# Side-chain replacements in a minibinder against a Devosia HIT family protein

The target was a HIT family protein from Devosia.

Target sequence: MTEPGCRFCRANGLLSDSVILETRHFYLLPSLDPTLQRAGMIVPHRHSENPFEMTPEEWADFGPALAASREHFAALEPDGYTLGWNVGAVGGQNVFHTHLHIIPRFAGEPLEGKGIRYAFKQQRVGT

Starting binder sequence: GGGGGGDLRELEEYLEKVERRQKAMRILYIQMILIMMQAAKTSDPETKRRLLRNFRSTLSDFRRNRRFFEETMEEIARLLR

Computed backbone of the complex, before any changes:
Amino acid sequence: MTEPGCRFCRANGLLSDSVILETRHFYLLPSLDPTLQRAGMIVPHRHSENPFEMTPEEWADFGPALAASREHFAALEPDGYTLGWNVGAVGGQNVFHTHLHIIPRFAGEPLEGKGIRYAFKQQRVGT
Amino acid sequence: GGGGGGDLRELEEYLEKVERRQKAMRILYIQMILIMMQAAKTSDPETKRRLLRNFRSTLSDFRRNRRFFEETMEEIARLLR
Repeated sequence: MTEPGCRFCRANGLLSDSVILETRHFYLLPSLDPTLQRAGMIVPHRHSENPFEMTPEEWADFGPALAASREHFAALEPDGYTLGWNVGAVGGQNVFHTHLHIIPRFAGEPLEGKGIRYAFKQQRVGT
Repeated sequence: GGGGGGDLRELEEYLEKVERRQKAMRILYIQMILIMMQAAKTSDPETKRRLLRNFRSTLSDFRRNRRFFEETMEEIARLLR
């Protein structure tokens, strides 16, 4: 299914970067966020807005897609990864087509050891 | 003046970053125009709402790339002083 105006629906021809690799149900795209220049996104070909809408066939292909994506980033010799979906605008989602961020992490980086909970620990939510 | 290869290499790296941001901004601008055209063609309120959401998402990415472009241009200016 293709959503009008969605740049992650490849049929719309709106991607600024080449796709890095693809599997039956996913493709790997570089992040457009300049602050995450070493990161990518694992994106289903079919338009859905969040991972809760992914089909059993997509989930069956997700393991291979993730492994292929990790293999791509292995050349950077990362010491770890942060993986995450942002779901909904409140959850930080900006493009409403399902995509998993894959962010290689390195010993010595400024935020070494800080995972997805770090931003929440720094905020005064509800005060 | 004539500089060493190292100075030109650093400048070339900054210019490549700028070029990549300009390319991204142009694509995002085209996407915004296409979304607006689609919104003008549909009468379905839910479709219009989704198109507006995609427009705002694209504008957000455009602004992020514009900020990076501006910061990089400032670095080039400092390099050339």

All structures and binding outcomes described here were computed rather than measured.

## Y14N

Tyr14, in the binder's first helix, had no stable contact with the target. Its replacement by asparagine left predicted binding essentially unchanged. Asn14 made no stable contact either, suggesting that the position lay outside the interface. The starting design remained the baseline, the design on which the next variant was built and against which it was judged.

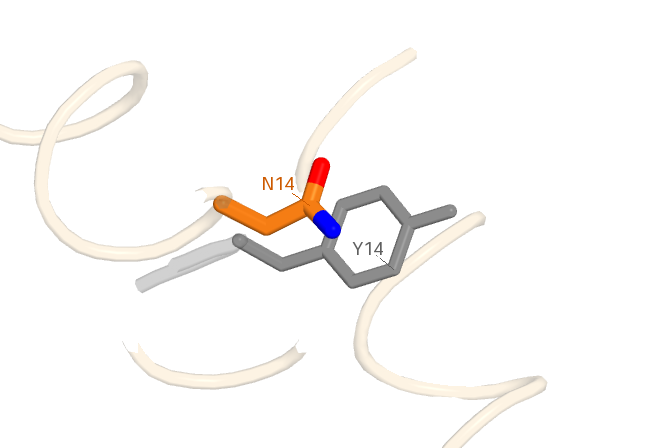
Y14N, with the old side chain in gray and the new one in orange; target residues, blue in other close-ups, are too distant to appear. In every panel, a dashed line is a polar contact in that particular model; some don't hold up in repeat predictions, and the text doesn't count them.

## Q31R

Gln31, in the first helix, hydrogen-bonded to the backbone of target Gly5 and rested against target Arg7 and Leu14. With arginine here, the variant was predicted to bind far worse and was discarded. It could not be placed reliably on the target, so its contacts were unknown. A longer, positive side chain may have been crowded or repelled by target Arg7.

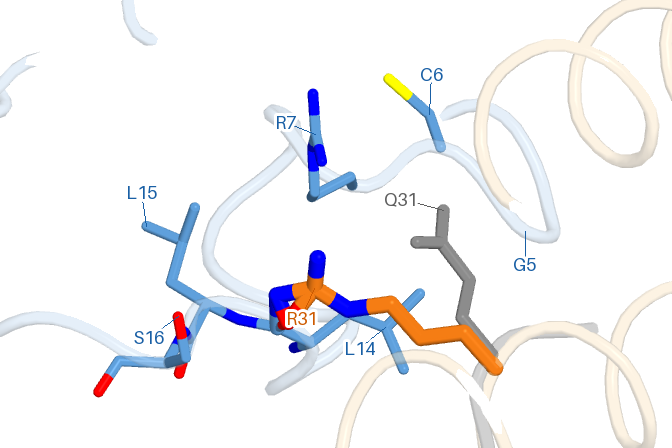
Q31R beside target Gly5, Arg7 and Leu14.

## R20F

Arg20, in the first helix, had no consistent target partner. Replacing it with phenylalanine was computed to be favorable, and this variant became the baseline.

Phe20 lay against target Gln37, and other binder contacts shifted. Ile27 moved from target Ser16 to Leu32, which binder Leu28 now also touched. Binder Gln31 switched its hydrogen bond from the backbone of target Gly5 to that of Leu14, while binder Gln38 lost target Pro4. The gain plausibly came from the ring's added contact surface and from hydrophobic packing around target Leu32.

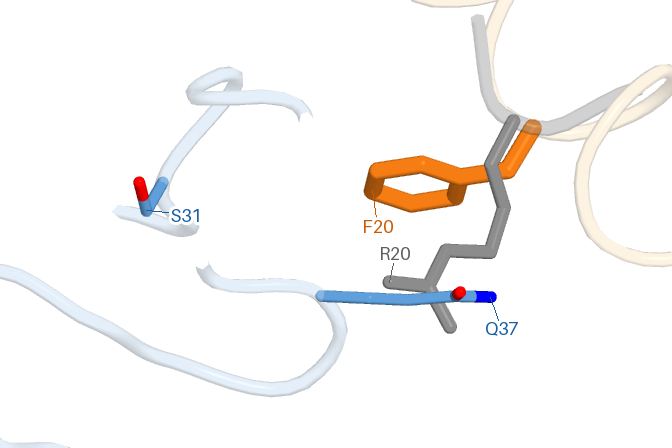
R20F near target Ser31 and Gln37, with the earlier binder superimposed on the variant's pose.

## N54Y

In the second helix, Asn54 hydrogen-bonded to the backbone of target Pro4 and sat against target Gly5. Tyrosine at this position was computed to be strongly unfavorable, so Asn54 stayed. No dependable binding arrangement emerged. The large ring probably could not fit where a short amide had approached the target backbone so closely.

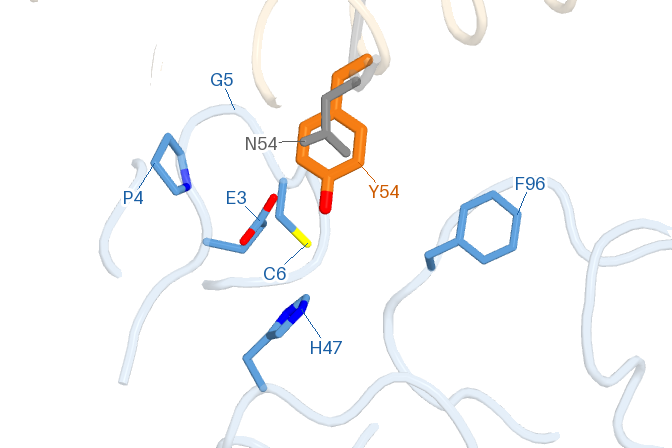
N54Y superimposed on the baseline pose, near target Glu3, Pro4, Gly5 and Phe96.

## K17A + I27L + R53H

In the first helix, Lys17 grazed target Gln37 and Ile27 contacted target Leu32. In the second, Arg53 formed a salt bridge with target Glu49 and leaned on target Phe96. The variant carrying alanine, leucine and histidine at these respective positions was predicted to bind worse and was not kept.

Ala17 had no stable contact, and Leu27 only brushed target Leu14, Ser16, Ser18 and Leu32. His53 still met target Phe96 but lacked the salt bridge, and binder Phe20 lost target Gln37. Both the missing charge pair and the looser packing could have mattered, but their effects could not be separated.

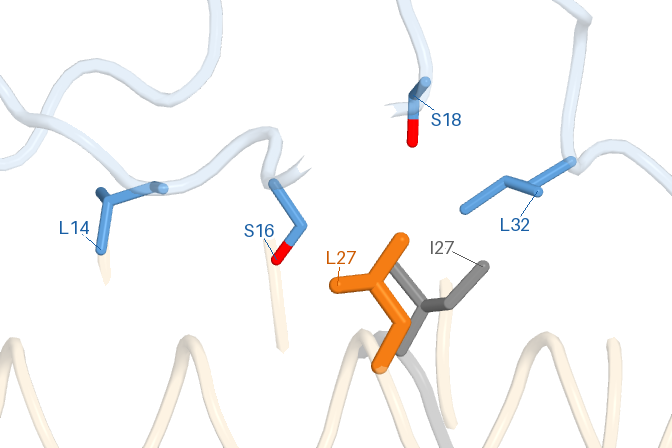
I27L among target Leu14, Ser16, Ser18 and Leu32.

## S57I

Ser57, in the second helix, hydrogen-bonded to target Arg7 and Asn94, in a network that also involved its own backbone and that of Asn94. Isoleucine made predicted binding far worse, and the baseline was retained. The variant had no reliable position on the target. Removing the hydroxyl and adding branched bulk likely disrupted a closely fitted polar site.

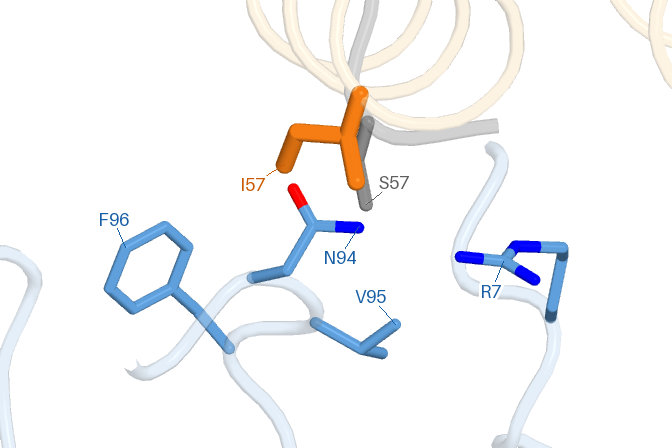
S57I superimposed on the baseline pose, beside target Arg7, Asn94, Val95 and Phe96.

## I35F

Ile35, in the first helix, nestled against target Gly5 and Leu14. Its replacement by phenylalanine was computed to be highly unfavorable and was dropped. The modelled complex was too uncertain to reveal new contacts. Since both side chains were hydrophobic, the size or shape of the ring was the likelier problem.

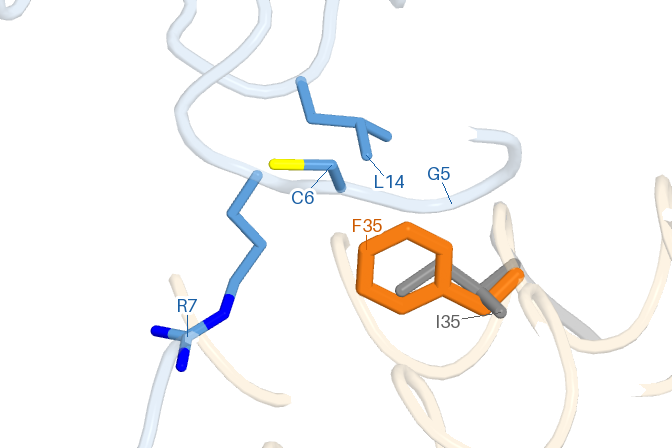
I35F superimposed on the baseline pose, near target Gly5, Cys6, Arg7 and Leu14.

## S60K

Ser60, in the second helix, made only glancing contact with target Asn94. The lysine variant was predicted to bind better and became the baseline, now carrying R20F + S60K. Lys60 touched target Asn94 just as lightly, so the contacts did not explain the improvement.

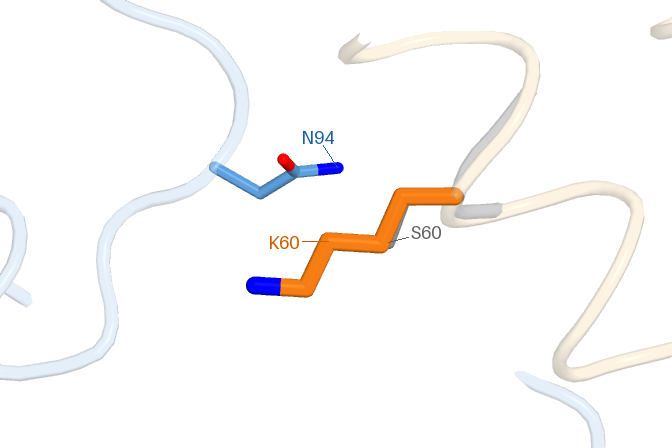
S60K beside target Asn94.

## Q31F

In this baseline, binder Gln31 lay against target Arg7 and hydrogen-bonded to the backbone of target Leu14. Introducing phenylalanine was computed to be very unfavorable, and glutamine was kept. As with arginine, no trustworthy complex was obtained. That a charged and a nonpolar replacement both fared badly suggested a need for glutamine's more modest size and hydrogen-bonding amide.

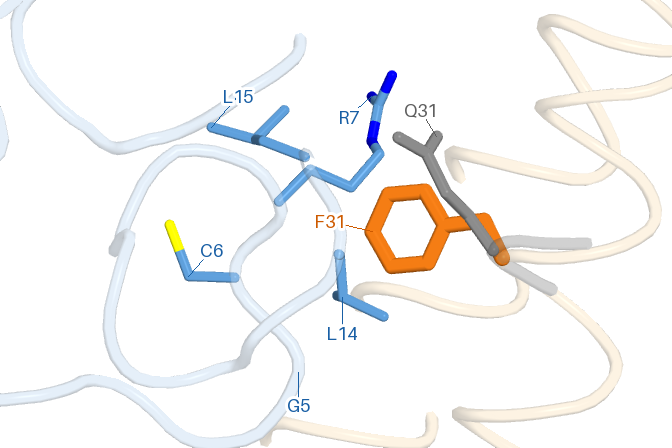
Q31F superimposed on the baseline pose, near target Gly5, Arg7 and Leu14.

## F20N + I27E + L28Y

Binder Phe20 by now covered target Leu32, Asp33, Pro34 and Gln37, while Ile27 and Leu28, farther along the first helix, both met target Leu32. Changing them to asparagine, glutamate and tyrosine gave a variant predicted to bind worse, which was set aside.

Asn20 had no lasting contact, whereas Tyr28 still reached target Leu32. Glu27 touched and hydrogen-bonded to target Ser16 but sat near the like charge of target Asp17. Binder Lys60 settled against target Asn94. However, binder Lys17 lost target Gln37, and binder Arg21 and Asn65 lost hydrogen bonds to the target backbone at Pro34 and Leu32, respectively. Lost aromatic packing and charge repulsion were both plausible causes, though neither was isolated.

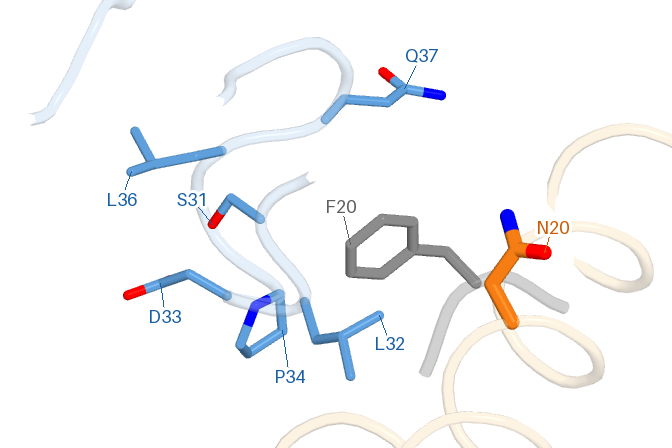
F20N beside target Leu32, Asp33, Pro34 and Gln37.

## R50H

Arg50, in the second helix, lay against target Glu3 and Pro4 and formed a salt bridge with that glutamate. With histidine in its place, the binder was predicted to bind far worse, so the baseline stood. His50 retained only packing against target Glu3. In this setting, the shorter, largely neutral side chain apparently offered nothing to make up for the salt bridge and the proline contact.

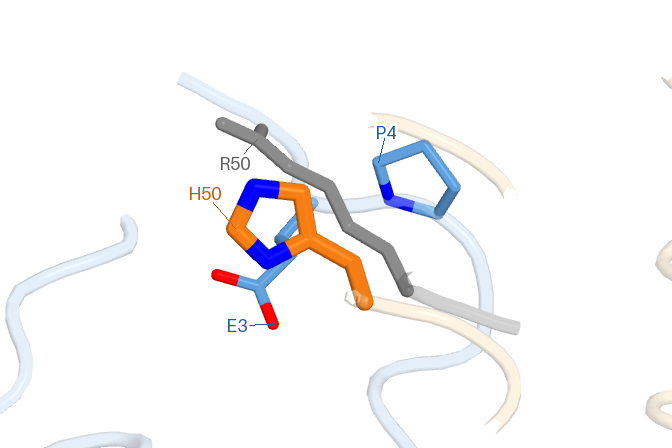
R50H beside target Glu3 and Pro4.

## S57V

Binder Ser57, still hydrogen-bonded to target Arg7 and Asn94, was next changed to valine. The replacement was computed to be strongly unfavorable and was not adopted. No reliable placement was found. Valine was smaller than the isoleucine tried earlier but likewise branched and without a hydroxyl, supporting the inference that this site needed a small polar residue.

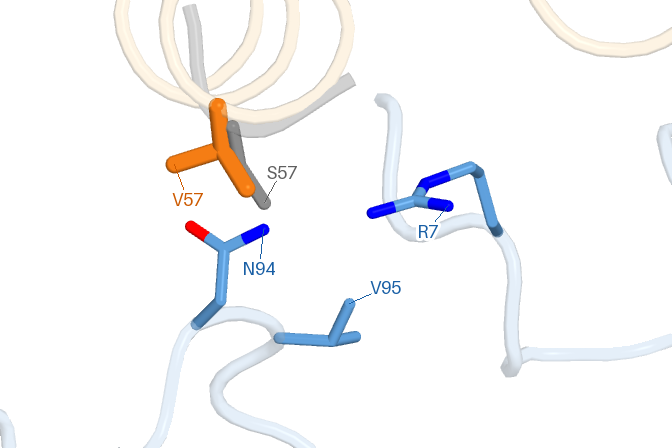
S57V superimposed on the baseline pose, near target Arg7, Asn94 and Val95.

## K60R

Binder Lys60 only skimmed target Asn94. An arginine variant was predicted to bind about equally well, and lysine stayed in the baseline. Arg60 did form a hydrogen bond to target Asn94, but such a bond may add little when it merely replaces bonds to water.

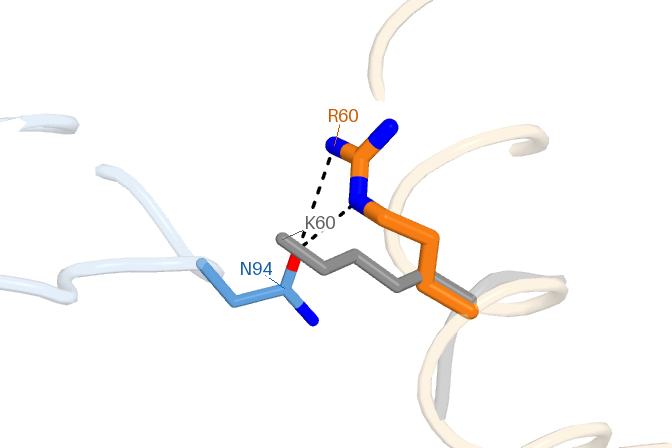
K60R beside target Asn94.

## R64I

Arg64, in the second helix, formed a salt bridge with target Asp33 and rested on target Pro34. Predicted binding was much worse with isoleucine, so arginine was retained.

Ile64 preserved the proline contact but could not pair with the aspartate, and binder Phe20 lost target Asp33, Pro34 and Gln37. New contacts did not compensate: binder Arg21 hydrogen-bonded to the backbone of target Leu32, and binder Leu28 and Ile30 met target Arg7 and Leu14, respectively. The salt bridge may therefore have helped align this target loop with the first helix.

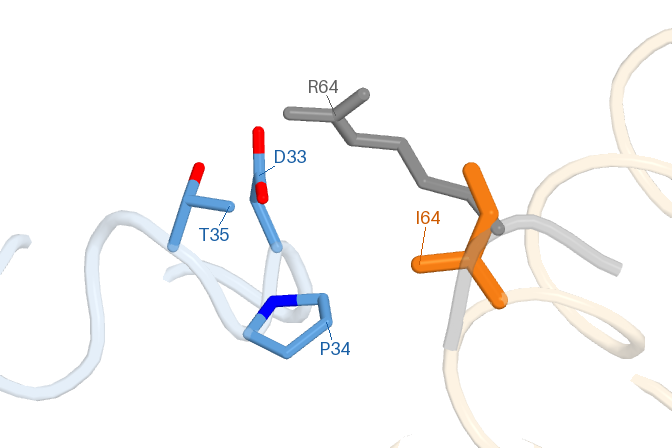
R64I near target Asp33, Pro34 and Thr35.

## F20T + L28V + R50N

Binder Phe20 spanned target Leu32, Asp33, Pro34 and Gln37, and binder Leu28 touched target Leu32. On the second helix, Arg50 paired with target Glu3 and contacted target Pro4. Replacing them with threonine, valine and asparagine was computed to be highly unfavorable, leaving the baseline unchanged.

Thr20 had no stable partner, Val28 scarcely reached target Leu32, and Asn50 kept only packing against target Glu3. Also lost were binder Lys17's contact with target Gln37, binder Arg21's hydrogen bond to the target Pro34 backbone, and binder Arg64's salt bridge with target Asp33. Shortening several side chains together probably loosened the fit of both helices.

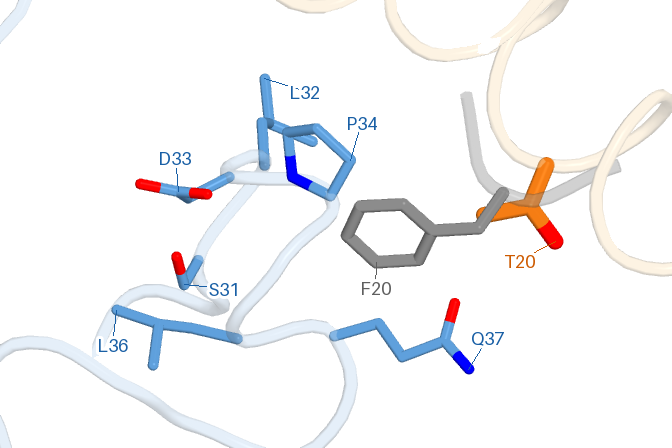
F20T beside target Leu32, Asp33, Pro34 and Gln37.

## K17L + R21T + R50H

In the first helix, Lys17 contacted target Gln37, while Arg21 lay against target Pro34 and hydrogen-bonded to its backbone. In the second, Arg50 held its salt bridge to target Glu3 and touched target Pro4. With leucine, threonine and histidine at these respective positions, the variant was predicted to bind better and became the baseline.

Leu17 reached both target Pro34 and Gln37, and Thr21 kept the proline contact without the hydrogen bond. His50 now hydrogen-bonded to target Glu3 and packed against both it and Pro4. Because R50H alone had been strongly unfavorable, its effect appeared to depend on the accompanying replacements. Added nonpolar packing at target Pro34 may have seated the binder in a way that suited histidine, but no single replacement could be credited.

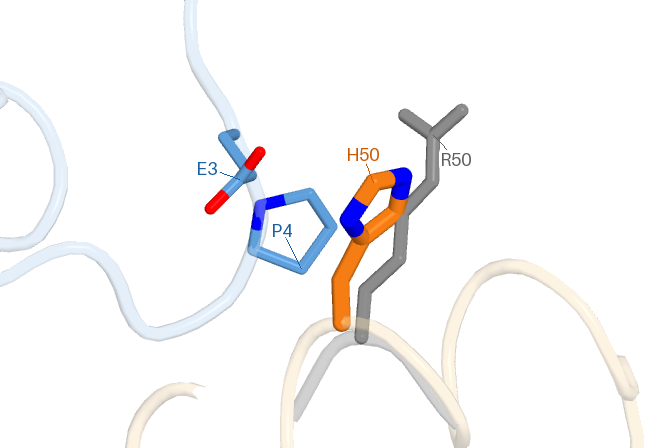
R50H, as part of K17L + R21T + R50H, beside target Glu3 and Pro4.

## K17L + R20F + R21T + R50H + S60K

The best design overall carried these five replacements. It was predicted to bind far better than the starting design, and its interface was modelled with confidence.

Final binder sequence: GGGGGGDLRELEEYLELVEFTQKAMRILYIQMILIMMQAAKTSDPETKRHLLRNFRSTLKDFRRNRRFFEETMEEIARLLR

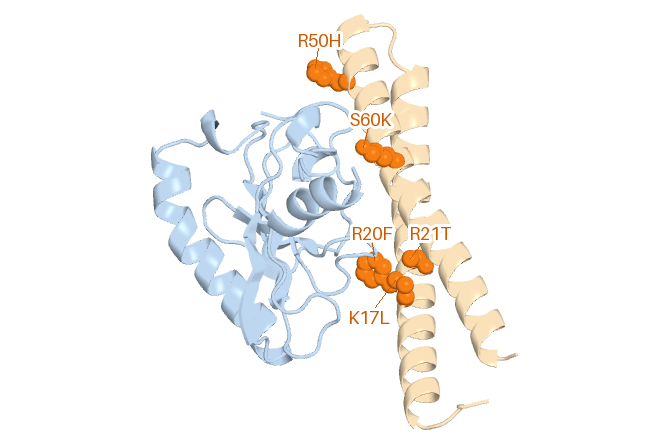
The whole final complex, with the target in pale blue, the binder in pale orange and side chains that differ from the start as orange spheres.

The predictions favored a largely nonpolar face on the binder's first helix. Leu17 and aromatic Phe20, assisted by Thr21, covered the target loop around Pro34 and Gln37. Binder Ala24, Ile27 and Leu28 gathered around target Leu32, while aliphatic binder Leu34 and Ile35 met target Leu14. Within this face, the amide of Gln31 bonded to the target backbone.

On the second helix, the predictions favored compact polar residues and complementary charges. Binder Asn54 bonded to target Glu3 and the Pro4 backbone, and binder Ser57, Thr58 and Asp61 engaged the site formed by target Arg7 and Asn94. Binder Arg53 paired with target Glu3 and Glu49, and binder Arg64 with target Asp33. Binder position 50 did best when it combined a polar bond to target Glu3 with packing on Pro4, which histidine achieved only alongside K17L + R21T. Position 60 accepted either lysine or arginine.

The changes to avoid, according to the predictions, were larger side chains at binder positions 31, 35 and 54, branched nonpolar ones at 57, and removal of a salt bridge without compensating contacts.